User: What is the target, and where does the binder sit on it?

Expert: It is a DUF2202 domain-containing protein from Thermococcaceae, possibly a single domain of it. The site is mostly helical, with hydrophobic side chains lying among charged ones. All structures and outcomes here are computational predictions, and none is confirmed by experiment.

User: The binder is a nanobody, numbered sequentially along its chain rather than by an antibody scheme.

Target: MDMVLQLIEKYNLTDPVEGKGIGEFSNPEIQALYNQLVARGEESEIEALKVGALIEEIDIKDLEEWLSKVDNEDIKIVFENLMEGSKNHLRAFTKVLANNYGVKYSPQVLSEEEYQSIVGN

Starting nanobody: QVQLQESGGGLVQAGGSLRLSCAVSGSGSIIISVDWYRQAPGKQRELVASLLLQDYTEYADSVKGRFTITRDNAKNTVYLQMNSLKPEDTAVYYCHALAIGRLFGKELYNYWGQGTQVTVSS

The starting design is the initial incumbent, the design each round builds on and is compared with. What happens with Glu58Asp, Arg102Tyr and Leu108Tyr?

Expert: The combination underperforms in silico. In the incumbent, Glu58 in CDR2 forms a salt bridge with target Arg40. In CDR3, Arg102 pairs with target Asp62 and Glu65, and Leu108 rests against target Glu29 and Ile30. The variant cannot be placed reliably. Shortening an acid and removing a positive charge could disturb those pairings, but the edits cannot be judged separately.

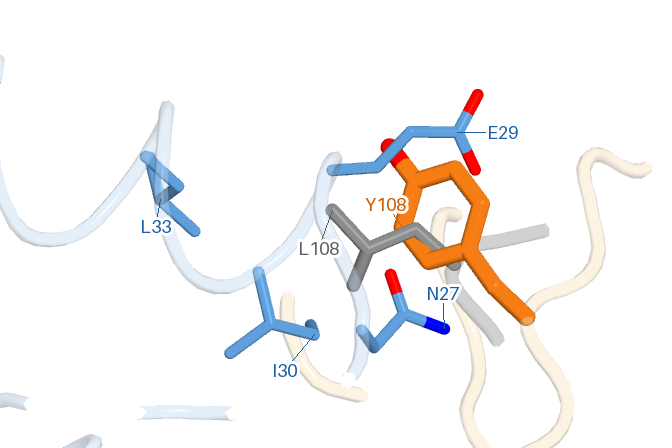
Leu108Tyr beside target Asn27, Glu29, Ile30 and Leu33, with the old side chain gray, the new one orange and target residues blue. Dashes in these pictures mark polar contacts in a single prediction; the description keeps to bonds found in a majority of the models.

User: What about Leu53Glu, Phe104Val and Gly105Thr?

Expert: This is a much poorer predicted binder. Leu53 in CDR2 lies against target Lys50 and Val51, while in CDR3 Phe104 meets target Leu7 and Trp66, and Gly105 grazes target Lys10. No dependable binding geometry emerges afterward. Reduced hydrophobic contact or a stiffer loop could contribute.

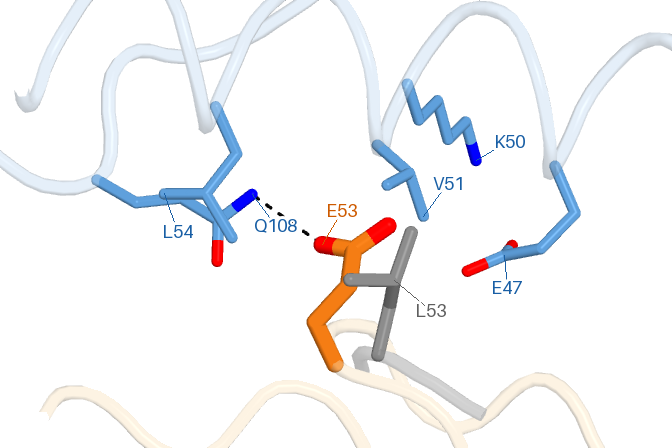
Leu53Glu near target Glu47, Lys50, Val51 and Leu54.

User: And Ile30Val, Leu52Phe and Phe104Leu?

Expert: Together they are predicted to strengthen binding, and all are carried forward. Val30 in CDR1 keeps target Leu54 and Ile58 and adds Val109. Phe52 in CDR2 retains target Leu37 and Glu47. Leu104 gives up target Leu7, keeps Trp66 and gains a backbone hydrogen bond to Lys10. Binder Arg102 and Leu103 also reach target Lys61 and Glu65 respectively, though Leu53 loses target Val51. Resizing hydrophobic residues may improve the fit, but no single edit can take the credit.

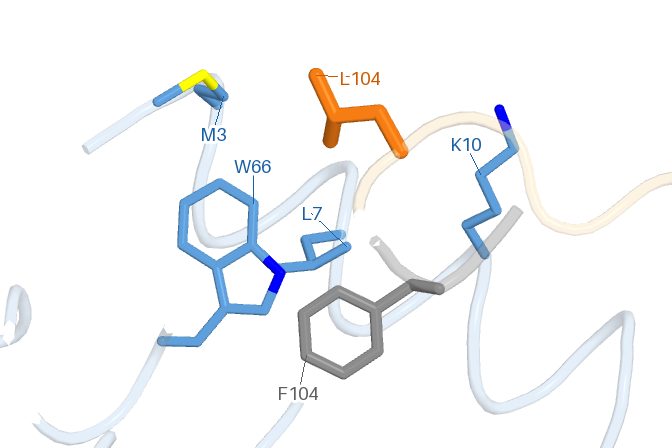
Phe104Leu near target Met3, Leu7, Lys10 and Trp66, with the old binder overlaid on the new pose.

User: How does Lys106His fare?

Expert: It is predicted to be deleterious. Lys106 in CDR3 forms a salt bridge with target Asp59. Histidine instead hydrogen bonds to target Asp59 and Lys10, makes a backbone bond to Asn27, and touches Ile30 and Ile55. Binder Arg102 and Leu103 lose the contacts they just gained. The new bonds apparently do not repay those losses and the missing charge pair.

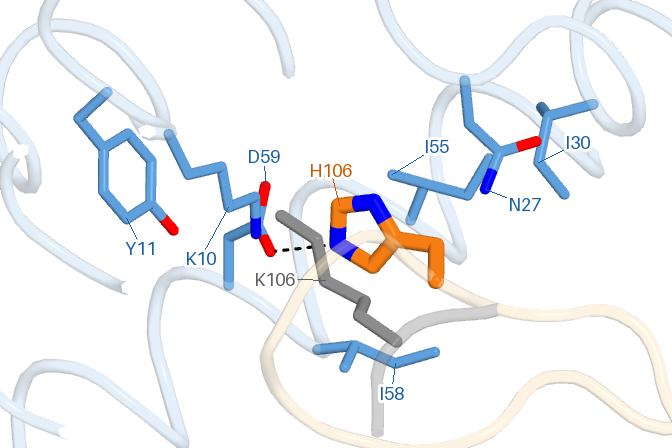
Lys106His among target Lys10, Asn27, Ile30, Ile55 and Asp59.

User: What do Leu98Phe, Ile100Leu and Leu103Ile do?

Expert: They are predicted to weaken binding severely. In the incumbent's CDR3, Leu98 meets target Leu33, and Ile100 meets target Ile55 and Ile58. Leu103 nestles against target Asp62, Glu65 and Trp66, with a backbone hydrogen bond to Asp62. The variant's placement is uncertain. All the replacements are hydrophobic, so size and branching probably matter somewhere in this group.

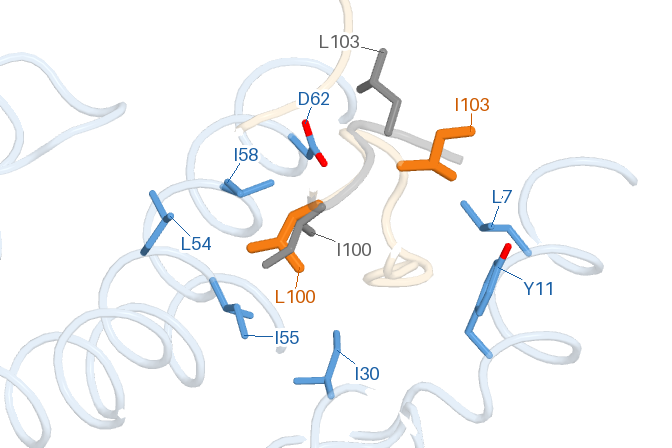
Leu103Ile and Ile100Leu near target Leu7, Tyr11, Ile55, Ile58 and Asp62.

User: What about Arg102Lys?

Expert: Lysine makes a poorer predicted binder. Arginine lies along target Lys61 and forms salt bridges with Asp62 and Glu65, whereas lysine only brushes Asp62. Binder Leu103 also loses target Glu65, though Leu104 gains target Met3. Arginine's broad guanidinium group seems to span these acids in a way that lysine's amine does not.

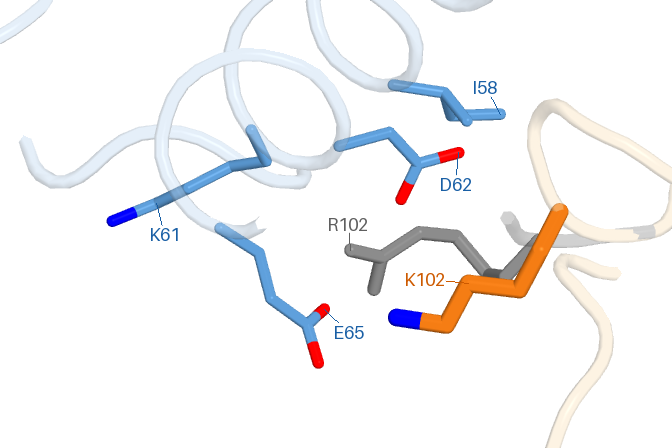
Arg102Lys beside target Lys61, Asp62 and Glu65.

User: And Val30Gly?

Expert: That edit is predicted to be highly damaging. Valine covers target Leu54, Ile58 and Val109, and with glycine the complex has no trustworthy arrangement. Removing the side chain probably leaves this hydrophobic patch bare and may loosen CDR1.

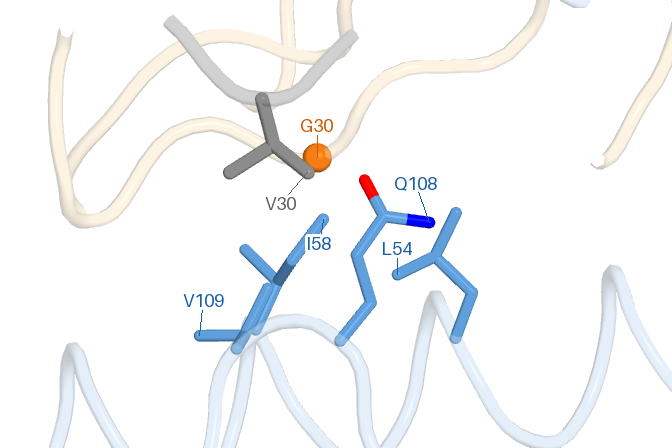
Val30Gly near target Leu54, Ile58 and Val109.

User: What happens with Ser29Phe?

Expert: It outperforms the incumbent in silico and replaces it. Neither serine nor phenylalanine at this CDR1 position touches the target consistently, although binder Leu53 regains target Val51. An effect on loop shape is possible, but the contacts do not explain the gain.

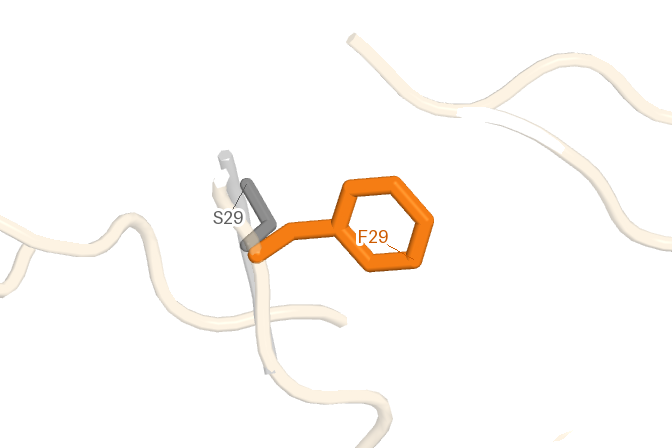
Ser29Phe, with no target residue close enough to be drawn.

User: How about Lys106Leu?

Expert: The edit is predicted to be advantageous and is kept. Leucine gives up the salt bridge with target Asp59 but stays against that residue, retains a backbone hydrogen bond to Asn27, and adds Tyr11, Ile55 and Ile58. Binder Gly105 gains a backbone hydrogen bond to target Tyr11. Filling this largely hydrophobic pocket appears to be worth more than the charge pair, something the polar histidine ring may do less well.

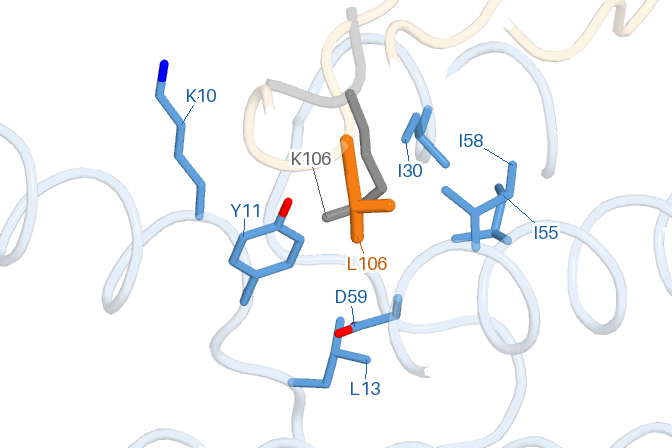
Lys106Leu among target Tyr11, Ile30, Ile55, Ile58 and Asp59.

User: What does Gly101Asp do?

Expert: It underperforms badly in silico. This CDR3 glycine skims target Asp62, and aspartate finds no lasting partner. Binder Val30, Leu53 and Tyr56 lose target Val109, Val51 and Glu43 respectively, despite new contacts for Phe52 and a salt bridge from binder Asp55 to target Lys50. The loop may need glycine's flexibility, or the acidic surface may repel aspartate.

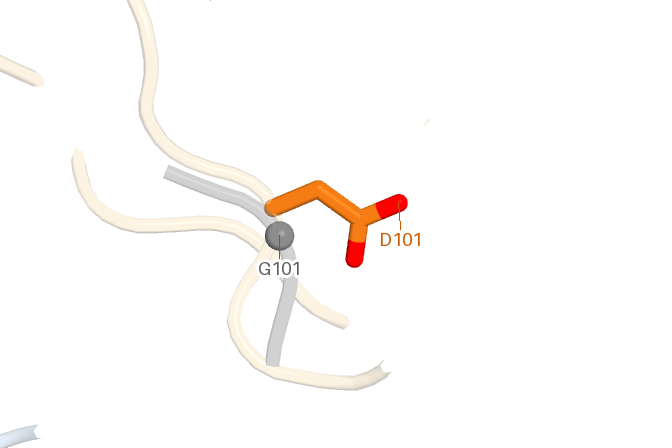
Gly101Asp, with no target residue within drawing range.

User: And Tyr56Thr, Glu58Gln and Leu106Met?

Expert: A much poorer predicted binder results. Tyr56 in CDR2 spans target Glu43, Ser44 and Glu47, but threonine reaches only Glu47. Neutral Gln58 loses the salt bridge with target Arg40. Met106 keeps target Asn27, Ile55 and Ile58 but loses Tyr11 and Asp59, and binder Glu107 loses its salt bridge with target Lys10. Any of these losses could contribute.

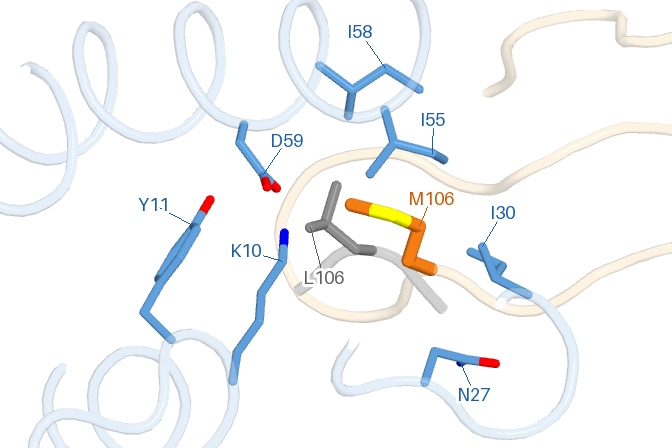
Leu106Met among target Tyr11, Asn27, Ile55, Ile58 and Asp59.

User: What about Leu104Arg?

Expert: It is predicted to be strongly deleterious. In this incumbent, Leu104 only lightly touches target Leu7, Lys10, Tyr11 and Asp62, and arginine just brushes Lys10. Binder Gly105 loses its bond to target Tyr11, and Tyr56 loses target Ser44. A positive charge beside that lysine may unsettle the loop.

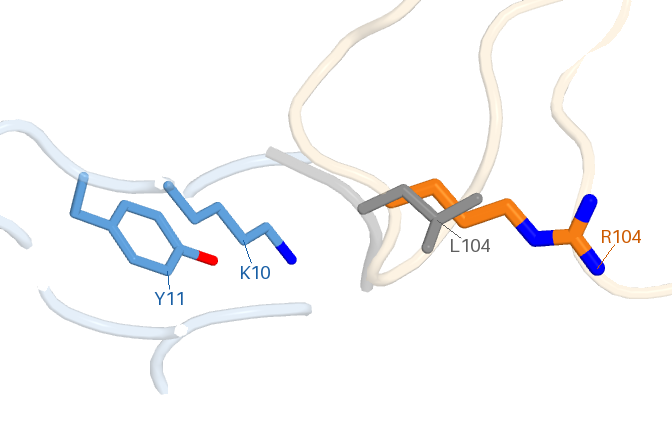
Leu104Arg beside target Lys10 and Tyr11.

User: How does Leu108Gly fare?

Expert: Predicted binding weakens sharply. Leucine leans on target Glu29 and Ile30, and without it no reliable pose is found. Its side chain probably anchors this end of CDR3, which glycine would also make more flexible.

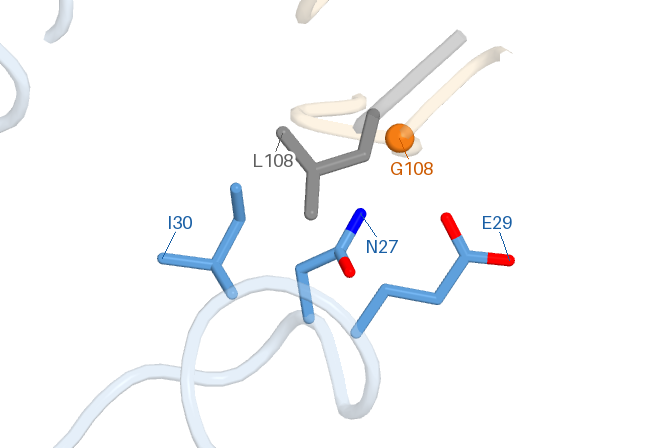
Leu108Gly near target Asn27, Glu29 and Ile30.

User: And Leu103Arg?

Expert: This one falls far behind the incumbent in silico. Leucine fits against target Asp62, Glu65 and Trp66, whereas arginine only grazes Asp62 and loses the backbone bond to it. Binder Arg102 loses its salt bridge with target Asp62, and Gly105 and Leu106 lose target Tyr11, although Leu104 picks up target Asp62 and Trp66. Despite the nearby acids, the position seems to need leucine's nonpolar shape.

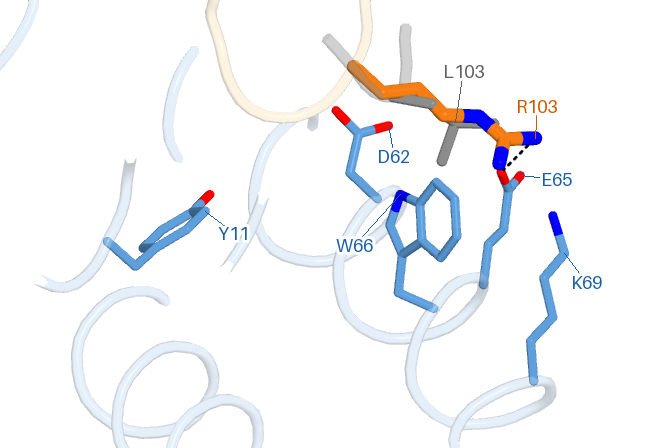
Leu103Arg near target Tyr11, Asp62, Glu65 and Trp66.

User: What happens with Phe52His, Leu53His and Tyr56Pro?

Expert: The set is predicted to be very damaging. In the incumbent, Phe52 covers target Leu33 and Leu37, Leu53 meets target Lys50 and Val51, and Tyr56 lies across target Glu43, Ser44 and Glu47. The variant's position is unresolved. Polar histidines may suit the hydrophobic residues poorly, and proline may distort CDR2, but their effects cannot be separated.

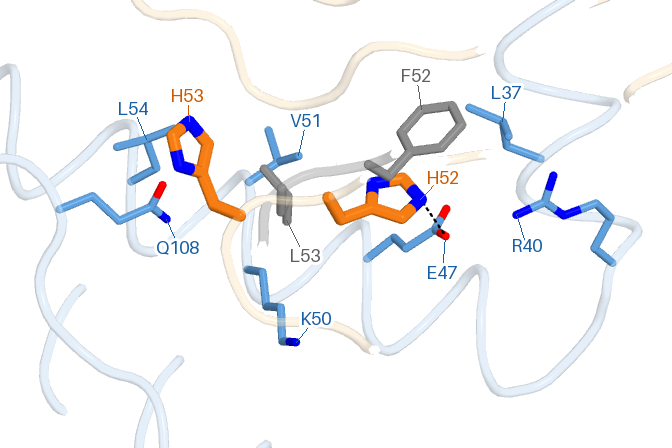
Leu53His and Phe52His near target Leu37, Glu47, Lys50 and Val51.

User: What about Leu106Phe?

Expert: Phenylalanine gives a far poorer predicted binder. It keeps target Asn27, Ile58 and Asp59 and reaches Lys10, but loses Tyr11 and Ile55. Binder Ile100 also loses target Ile55 and Ile58, and Val30 loses target Val109. The ring is probably too bulky for the pocket and displaces neighboring contacts.

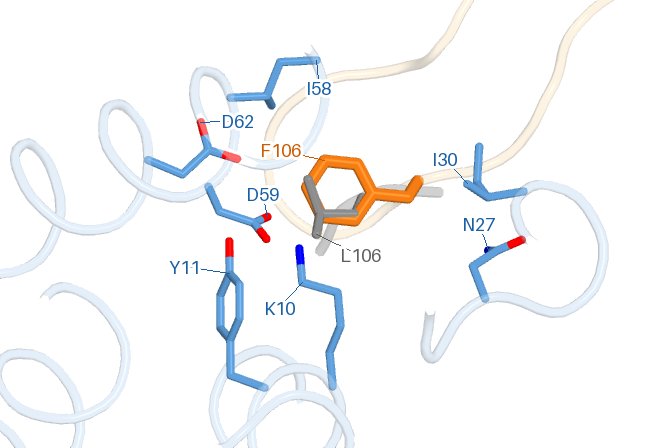
Leu106Phe among target Lys10, Tyr11, Asn27, Ile58 and Asp59.

User: And Leu103Arg, Leu106Tyr and Leu108Gln?

Expert: They are predicted to weaken binding greatly. The replaced leucines sit against target Trp66, Ile55 and Ile30 respectively, among other residues, and the variant has no convincing placement. Leu103Arg is already predicted to be damaging alone, so the cost of the other edits is unclear.

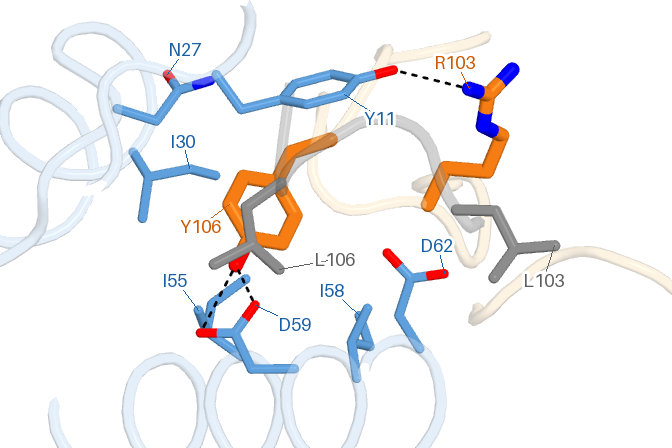
Leu106Tyr and Leu103Arg near target Tyr11, Ile55, Ile58 and Asp62.

User: What does Leu53Asp do?

Expert: It is predicted to be severely deleterious. Aspartate loses leucine's contacts with target Lys50 and Val51 and only skirts Glu47 and Gln108, forming no salt bridge with the lysine. In CDR3, Leu103 loses its hold on target Asp62. A short acid probably cannot cover this nonpolar spot and may be repelled by target Glu47.

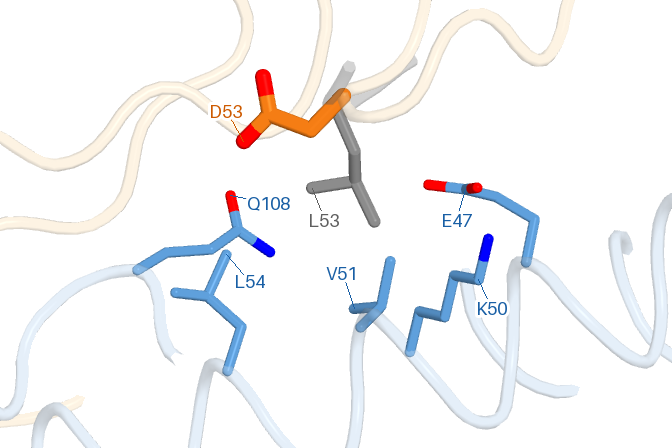
Leu53Asp near target Glu47, Lys50, Val51 and Gln108.

User: Which design is best overall?

Expert: The incumbent carrying Ser29Phe, Ile30Val, Leu52Phe, Phe104Leu and Lys106Leu. It is a far better predicted binder than the start, and its interface is modelled with confidence.

Final nanobody: QVQLQESGGGLVQAGGSLRLSCAVSGSGFVIISVDWYRQAPGKQRELVASLFLQDYTEYADSVKGRFTITRDNAKNTVYLQMNSLKPEDTAVYYCHALAIGRLLGLELYNYWGQGTQVTVSS

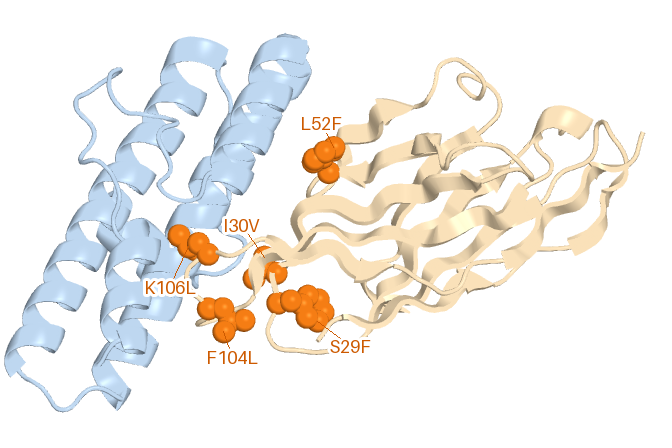
The final complex, with the target pale blue, the binder pale orange and side chains that differ from the start as orange spheres.

User: What does this target want from a binder?

Expert: The predictions favor well-fitted hydrophobic side chains. In CDR3, that means Leu106 in the pocket of target Tyr11, Ile55 and Ile58, Leu103 against target Trp66, and Leu108 against target Ile30. Binder Val30 covers target Leu54, Ile58 and Val109, and Leu53 covers target Val51. Phe52, Tyr56 and Ile100 extend the interface, though none is tested alone, and Phe29 appears to help indirectly.

Charge is favored where it has a partner: binder Arg102 with target Asp62 and Glu65 and, on less direct evidence, binder Glu58 with target Arg40 and Glu107 with target Lys10. The predictions argue against glycine at binder positions 30 and 108, aspartate at 53 and 101, arginine at 103 and 104, lysine at 102, and rings at 106.